# An antibody Fv against a fibronectin type-III domain-containing protein

The starting design is an antibody Fv that sits on its target mainly through the heavy-chain CDRs, with a small contribution from the light chain. The target is a fibronectin type-III domain-containing protein from cartilaginous fish (Chondrichthyes). All structures and outcomes here come from computation rather than experiment.

Target: HCYLTRLLFLHPEPPDTPTNVQLSVTSSTSLTVTFEEPLCVNSAIVTRYKVEWSCHKDFTPLCGVIIMHNLSTLNCPITGLLTGKEYYIRVSAANMKGWGAPQASTPPFAAPSSE

Starting design: VH: EVKLHQSGAELVNPGASVKISCKAPGYIFTDDFIEWVKQRPGHGLEWIGEILPEYGLTNYNEKFKDKATFTADTSSNTAYMQLSSLTSDDSAVYYCAKEEFRYWGQGTTVTVSS VL: DIELTQSPSSMYASLGERVTITCKASQDINNGLNWFQQKPGKSPKTLIYHTDKLADGVPSRFSGSGSGQDYSLIISSLEFEDMGIYYCLQLFSLNKTFGGGTKLELK

Computed backbone of the complex, before any changes:
Amino acid sequence: HCYLTRLLFLHPEPPDTPTNVQLSVTSSTSLTVTFEEPLCVNSAIVTRYKVEWSCHKDFTPLCGVIIMHNLSTLNCPITGLLTGKEYYIRVSAANMKGWGAPQASTPPFAAPSSE
Amino acid sequence: EVKLHQSGAELVNPGASVKISCKAPGYIFTDDFIEWVKQRPGHGLEWIGEILPEYGLTNYNEKFKDKATFTADTSSNTAYMQLSSLTSDDSAVYYCAKEEFRYWGQGTTVTVSS
Amino acid sequence: DIELTQSPSSMYASLGERVTITCKASQDINNGLNWFQQKPGKSPKTLIYHTDKLADGVPSRFSGSGSGQDYSLIISSLEFEDMGIYYCLQLFSLNKTFGGGTKLELK
Repeated sequence: HCYLTRLLFLHPEPPDTPTNVQLSVTSSTSLTVTFEEPLCVNSAIVTRYKVEWSCHKDFTPLCGVIIMHNLSTLNCPITGLLTGKEYYIRVSAANMKGWGAPQASTPPFAAPSSE
Repeated sequence: EVKLHQSGAELVNPGASVKISCKAPGYIFTDDFIEWVKQRPGHGLEWIGEILPEYGLTNYNEKFKDKATFTADTSSNTAYMQLSSLTSDDSAVYYCAKEEFRYWGQGTTVTVSS
Repeated sequence: DIELTQSPSSMYASLGERVTITCKASQDINNGLNWFQQKPGKSPKTLIYHTDKLADGVPSRFSGSGSGQDYSLIISSLEFEDMGIYYCLQLFSLNKTFGGGTKLELK
């Protein structure tokens, strides 16, 4: 919930973190992350989301990035992954001022598996 | 109107390399992938791959991974594609694009002489 | 790779006619489909992104629709400047692929 004082700023800031970031296994080589809009967009419209994944919990190095421009469905398949390998996922939102802080998924990692 | 500006036409010898540049406005350069596309007459459009300049992260179409190498220079807002070991099959117009292909460069014609 | 099959490969149409061009994907691409127009000697120009979103500066006579594997580009009333080649592109998978194109000619 945004306070009215943020709406009075003449200087927009990047958005808050996305909410309800959920991670599921969708095949032997894919995971899917779903999420919801940030609570506060900080005086500018969200224009895109970034989904980052890594084999490391500190996300260094990244294994991949997807930039989502379609905001009507906040569902992001991540394909081409190694079966059995654990991946950490986080999601960030951006507006005209840039990228906000990322939100890690729940569960914090998953490994693609058969079935 | 957002415009991507590519380097000029190239006439090159077989076996040589060529490096094509693509310059984007700074406010959009680092925030999304720059895409590379090949077009030969009668062969339509082929996706070569992409680079995310902020991270230097690259994704290549497997068909082109031994042919193309992507780099980016964030200080000049310029992405590059190097094509190596050129053959006549590499003669084409090459495009860069950005923002899920919403903005395109003007194209760079590469002609590999016989 | 996801194959895109455009139909027809070429067509003739009269000014003012409603034109429909289709793009069929080999699997569900979850509305991750863009449409482009390319005129001779020019780079492609984006018409429609994400199935049905009209790109900035594109006339409202252009529209897109579809879901799953089946997508369409519609020109409600053909104008002279609409001649050219139309391409679809899927961006659902990491390895992006283009349709084979549809050449639109007057008469």

The prefixes H: and L: mark heavy- and light-chain residues, numbered sequentially along each chain; unprefixed residues belong to the target.

In CDR-H1, H:Asp31 forms a salt bridge with Arg48, H:Asp32 rests on Ile67 and hydrogen-bonds to His69, and H:Phe33 covers Val65 and Ile67. In CDR-H2, H:Leu52 meets Val65, H:Leu57 lies over Gly64 and Val65, and H:Tyr55 touches Leu62 while hydrogen-bonding to Lys50 and Glu52. H:Glu100 and L:His50 lean on His69, the latter also on Asn70.

## The heavy-chain face and light-chain rim

Round 1 pairs H:Leu52→Phe with H:Tyr55→Lys, and by the model the variant is far less likely to bind. It has no reliable pose. Phenylalanine may crowd Val65, and lysine puts a positive charge near Lys50, but their effects cannot be separated.

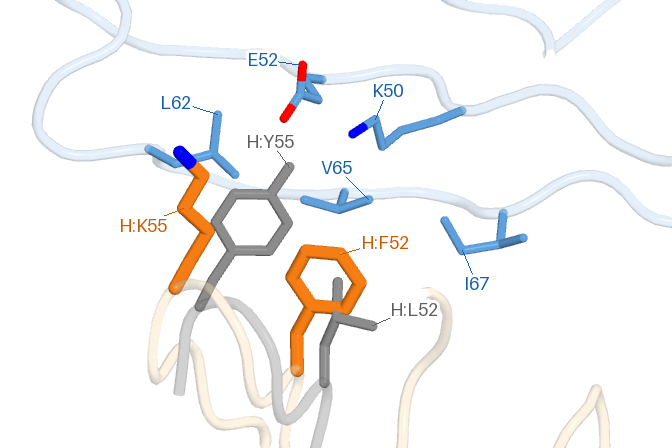
H:Tyr55→Lys and H:Leu52→Phe near Lys50, Glu52, Leu62, Val65 and Ile67, with old side chains gray, new ones orange and target residues blue. These views use one predicted model apiece and draw its polar contacts as dashes; a bond that most other predictions lack is treated as absent in the text.

In round 2, L:Gly32→Tyr and L:Leu94→Arg leave the predicted likelihood of binding about the same. Neither original residue holds a steady contact. The tyrosine reaches Asn70 while the arginine finds no lasting partner, and neither is retained.

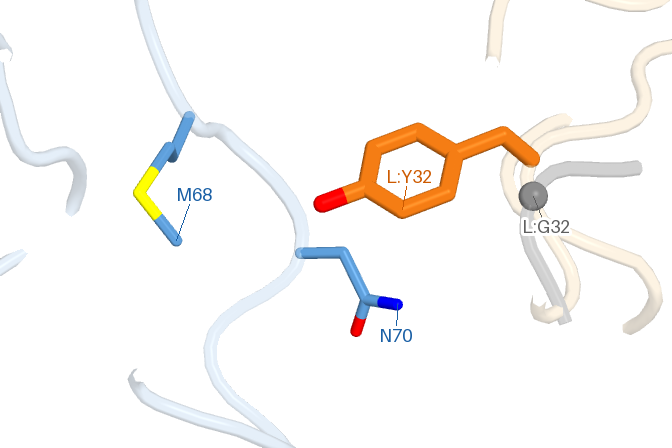
L:Gly32→Tyr beside Met68 and Asn70.

H:Asp31→Ser and H:Arg102→Glu, in round 3, give a design the model considers less likely to bind. Its placement is uncertain. Serine cannot form the salt bridge with Arg48, a plausible cause, although the charge reversal at H:102, which only grazed His69, may contribute.

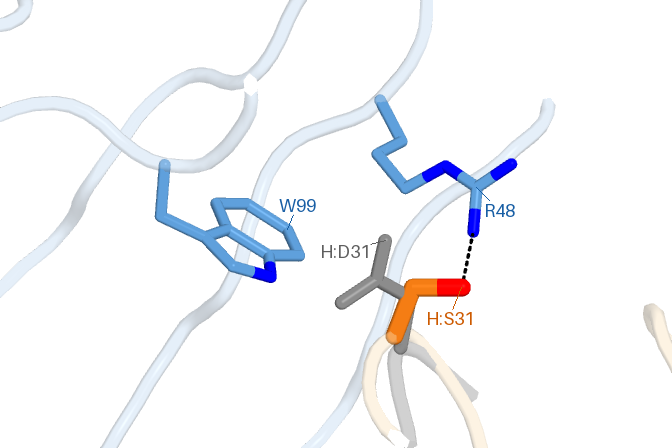
H:Asp31→Ser beside Arg48 and Trp99.

Round 4 combines H:Asp32→Leu with H:Leu52→Glu, and binding becomes far less likely in the model. No dependable pose emerges. Each substitution plausibly mismatches its surroundings: leucine cannot hydrogen-bond to His69, and glutamate brings charge to the nonpolar Val65.

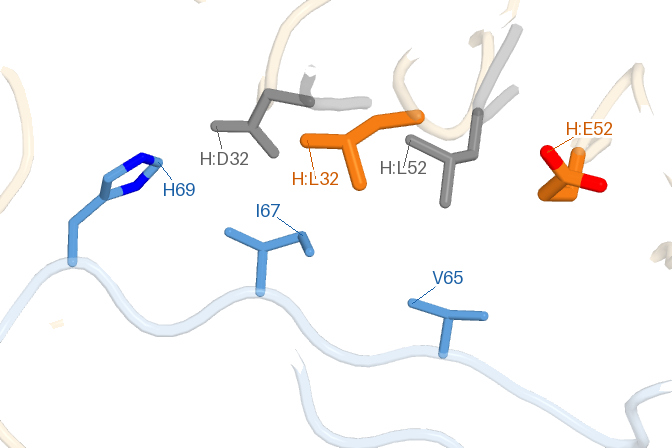
H:Asp32→Leu and H:Leu52→Glu near Val65, Ile67 and His69.

With H:Asp32→Ser, H:Phe33→Tyr, H:Leu57→Gly and H:Glu99→Gly, the round 5 variant is predicted to be much less likely to bind. The model cannot place it with confidence. Three of these positions line the strand from Gly64 to Ile67, while H:Glu99 only brushes His69, so disrupted strand packing is a reasonable inference.

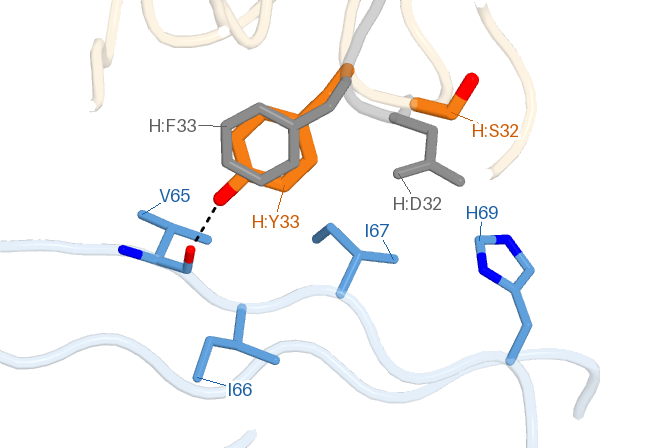
H:Phe33→Tyr and H:Asp32→Ser along Val65, Ile66, Ile67 and His69.

Round 6 introduces H:Tyr55→Ile, L:Gly32→Tyr, L:Leu91→Phe and L:Leu94→Arg; the result is more likely to bind, by the model, and becomes the current lead. Isoleucine gives up the hydrogen bonds to Lys50 and Glu52 and only skims Leu62 and Val65. L:Tyr32 lies on Pro77, L:Arg94 grazes Trp53 and Cys63, and L:Phe91 has no steady contact. Elsewhere, L:Phe92 gains Thr79 and L:His50 leaves His69.

Since the substitutions at L:32 and L:94 made little difference in round 2, the gain presumably needs H:Ile55, L:Phe91 or both, perhaps through a shift in how the Fv sits.

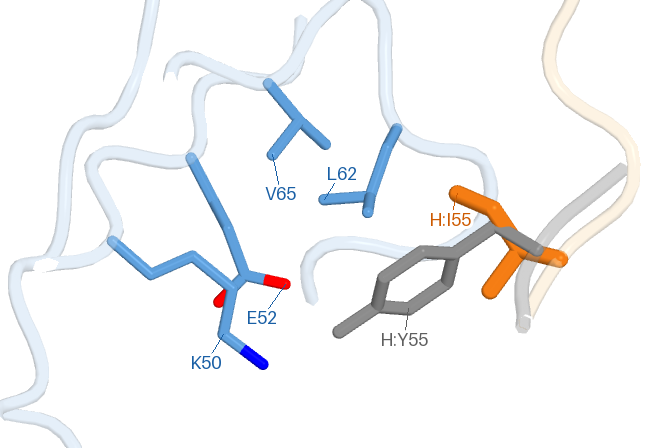
H:Tyr55→Ile near Lys50, Glu52, Leu62 and Val65.

## The Val65 strand and the Pro77 patch

In round 7, H:Asp32→Met, H:Phe33→Leu and H:Leu57→Gly make predicted binding far less likely than for the current lead. The pose is unresolved. Methionine lacks the carboxylate that engaged His69, leucine offers Val65 a smaller surface, and glycine leaves no side chain over Gly64 and Val65; any of these could matter.

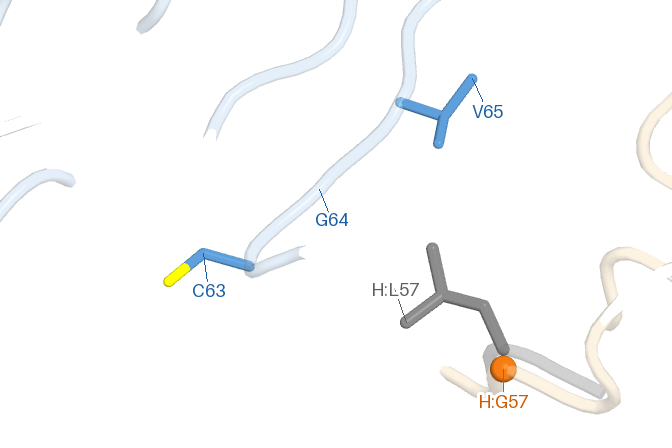
H:Leu57→Gly beside Cys63, Gly64 and Val65, with the variant laid onto the earlier design's pose.

Round 8 tests H:Asp32→Ala, L:Tyr32→Phe and L:Phe92→Trp, which the model finds much less likely to bind. No trustworthy arrangement appears. Alanine cannot keep the hydrogen bond to His69, and the other substitutions alter both rings resting on Pro77, so the fault could lie in either chain.

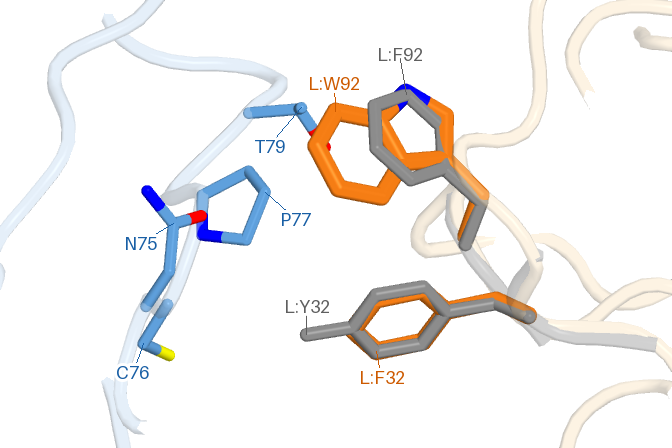
L:Phe92→Trp and L:Tyr32→Phe near Asn75, Cys76, Pro77 and Thr79, with the variant laid onto the earlier design's pose.

After H:Arg102→Leu, L:Phe92→Leu and L:Ser93→Gly in round 9, the design is about as likely to bind as before, by the model, and the current lead stands. L:Leu92 keeps Pro77 but loses Thr79, L:Gly93 brushes Thr79 as serine did, and H:102 loses its faint contact with His69. An aromatic ring at L:92 therefore seems optional.

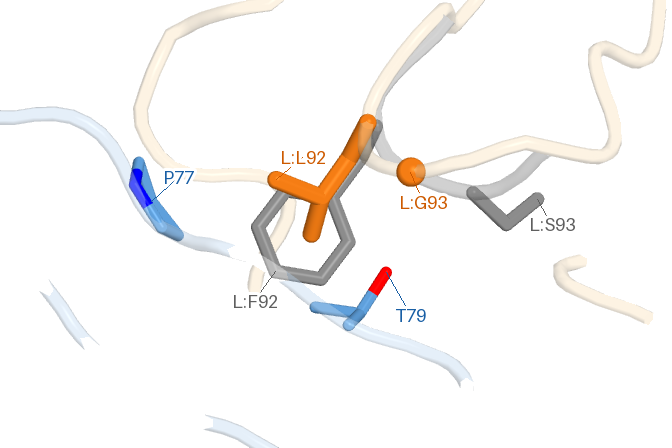
L:Phe92→Leu and L:Ser93→Gly beside Pro77 and Thr79.

Round 10 brings H:Leu57→Lys, H:Glu99→Ala and L:Tyr32→Asn, and the modelled likelihood of binding falls steeply. The variant has no well-defined pose. Lysine puts charge by Gly64 and Val65, while the two smaller residues probably offer less surface to His69 and Pro77.

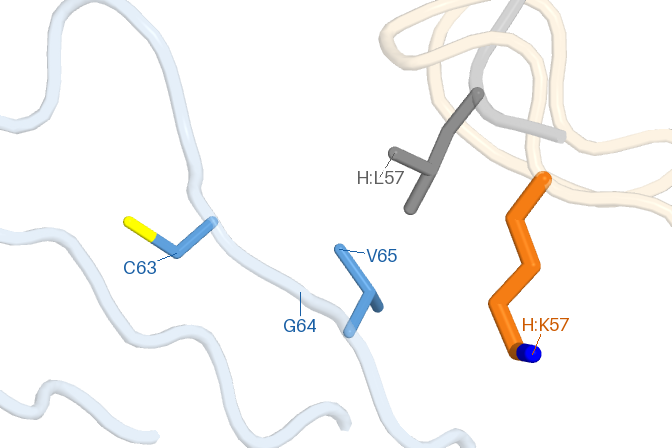
H:Leu57→Lys beside Cys63, Gly64 and Val65.

H:Ile55→Phe, H:Leu57→Met and L:His50→Asn, in round 11, yield a variant far less likely to bind according to the model. Its position on the target is uncertain. Both CDR-H2 residues stay hydrophobic, so their shape near Leu62, Gly64 and Val65 may matter, as may removing the histidine ring from Asn70.

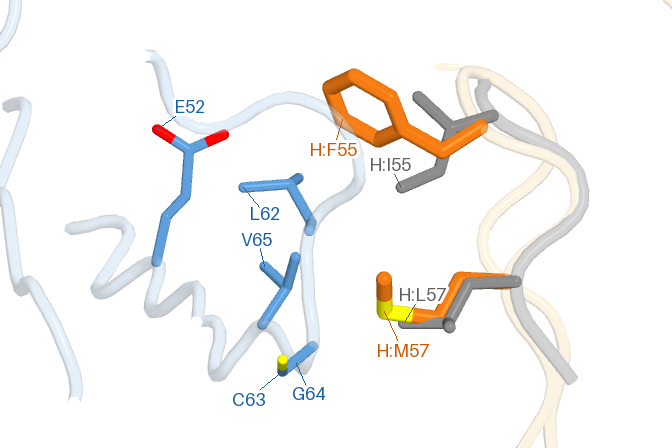
H:Leu57→Met and H:Ile55→Phe near Glu52, Leu62, Cys63, Gly64 and Val65.

## CDR-H1 and CDR-L1

Round 12 pairs H:Phe33→Leu with L:Asn30→Gln; the model rates this design far more likely to bind, and it becomes the current lead. Where phenylalanine pressed on Val65, leucine lightly touches Val65 and Ile67. Glutamine still grazes Asn75 but no longer Pro77.

The gains lie elsewhere: H:Asp31 settles on Trp99, L:Tyr32 hydrogen-bonds to the Asn75 backbone, and L:His50 hydrogen-bonds to Asn70. A smaller residue at H:33 may let both chains seat better, though its effect is not isolated. Leucine there is evidently tolerated, which points to the other two substitutions in round 7.

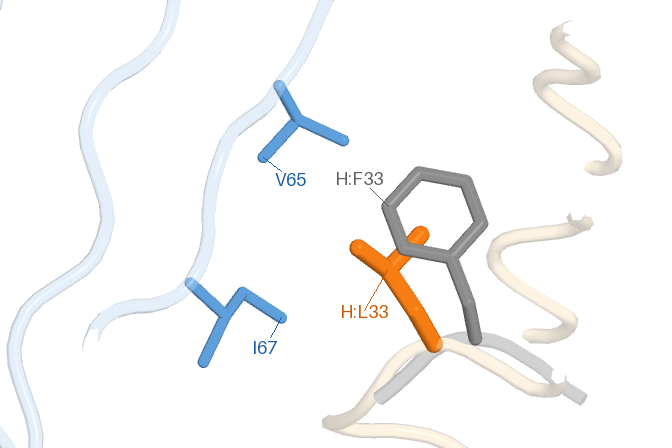
H:Phe33→Leu beside Val65 and Ile67.

In round 13, H:Thr30→Ala, H:Phe101→Ile and L:Gln30→Asp make binding more likely in the model, and all three enter the current lead. Neither heavy-chain position has a steady target contact before or after, and aspartate brushes Asn75 as glutamine did. However, Arg48 gains a backbone hydrogen bond with H:Asp31 and a salt bridge with H:Asp32. The effect appears indirect, perhaps an adjustment of CDR-H1.

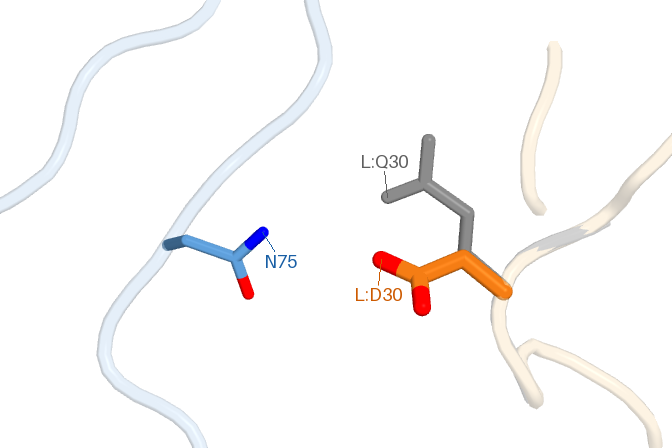
L:Gln30→Asp beside Asn75.

## CDR-H2, CDR-H3 and the light-chain loops

With H:Leu57→Ala and L:Ser93→Tyr, round 14 is much less likely to bind, by the model. No credible pose is found. Alanine is probably too short to span Leu62, Gly64 and Val65 as leucine does, and tyrosine adds bulk where serine only skimmed Thr79.

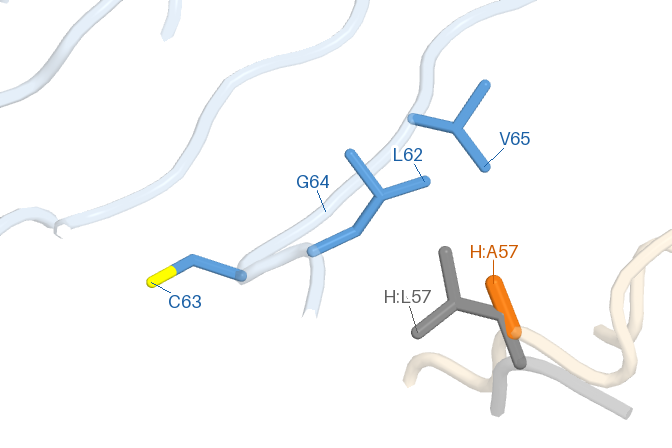
H:Leu57→Ala near Leu62, Cys63, Gly64 and Val65.

Round 15 combines H:Leu57→Phe, H:Glu100→Tyr, L:Tyr32→Phe and L:Phe92→Ile, and the predicted likelihood of binding drops sharply. H:Phe57 adds Cys63 to the leucine's contacts. H:Tyr100 rests on Ile67 and hydrogen-bonds to its backbone, replacing light contacts from Ile67 to Asn70, and H:Glu54 gains a salt bridge with Lys50. L:Ile92 keeps Pro77 and Thr79.

Against this, L:Phe32 stays on Pro77 but loses the hydrogen bond to Asn75, both Arg48 interactions gained in round 13 disappear, and H:Leu52 leaves Val65. The larger residues may displace the heavy chain, trading established contacts for less useful ones.

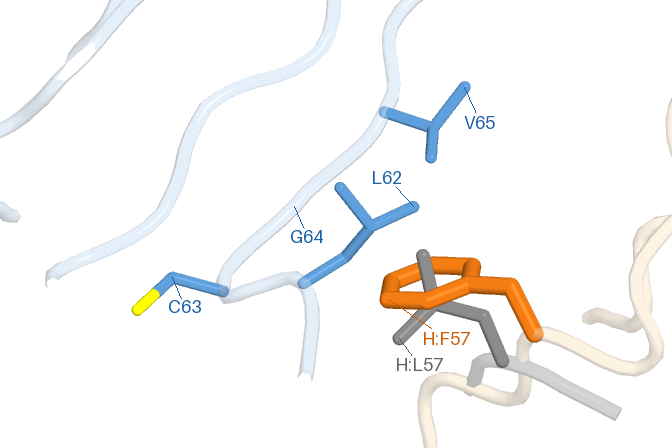
H:Leu57→Phe near Leu62, Cys63, Gly64 and Val65.

## What the target asks of a binder

The best design is that of round 13, which has a confidently predicted interface and is far more likely to bind than the start, by the model. It carries H:Thr30→Ala, H:Phe33→Leu, H:Tyr55→Ile, H:Phe101→Ile, L:Asn30→Asp, L:Gly32→Tyr, L:Leu91→Phe and L:Leu94→Arg.

Final design: VH: EVKLHQSGAELVNPGASVKISCKAPGYIFADDLIEWVKQRPGHGLEWIGEILPEIGLTNYNEKFKDKATFTADTSSNTAYMQLSSLTSDDSAVYYCAKEEIRYWGQGTTVTVSS VL: DIELTQSPSSMYASLGERVTITCKASQDIDNYLNWFQQKPGKSPKTLIYHTDKLADGVPSRFSGSGSGQDYSLIISSLEFEDMGIYYCLQFFSRNKTFGGGTKLELK

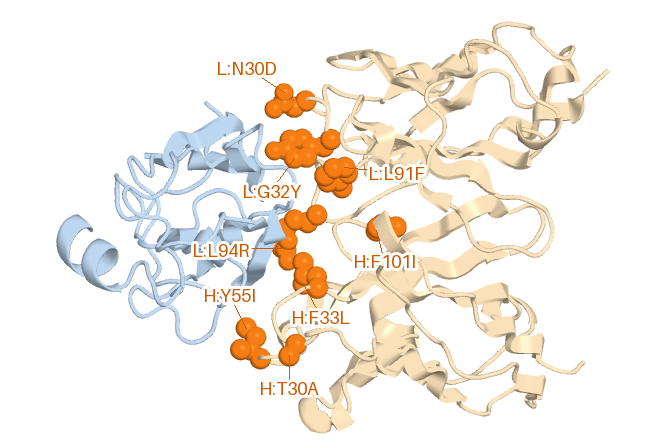
The whole final complex, with the target pale blue, the binder pale orange and side chains that differ from the start as orange spheres.

Because substitutions always came in groups, preferences at single positions remain inferences. The predictions favor aspartates at H:31 and H:32, both paired with Arg48, with the first also meeting Trp99 and the second Ile67 and His69. They favor medium-sized aliphatic residues along the adjoining surface: H:Leu33 on Ile67, H:Leu52 on Val65, and H:Leu57 across Leu62, Gly64 and Val65.

Beyond these, H:Glu99 rests on His69, and L:His50 and L:Lys53 meet Asn70. Tyrosine suits L:32, offering a ring to Pro77 and a hydrogen bond to the Asn75 backbone. L:92 takes a hydrophobic residue against Pro77, either phenylalanine or leucine, and L:Arg94 lies against Trp53 and Thr79, with a backbone hydrogen bond to the latter.

The predictions argue against removing either CDR-H1 carboxylate or replacing H:Leu52, H:Leu57 or L:Tyr32, since every variant that did so fared worse. They also discourage charge over Val65, and added bulk that wins local contacts at the cost of those with Arg48.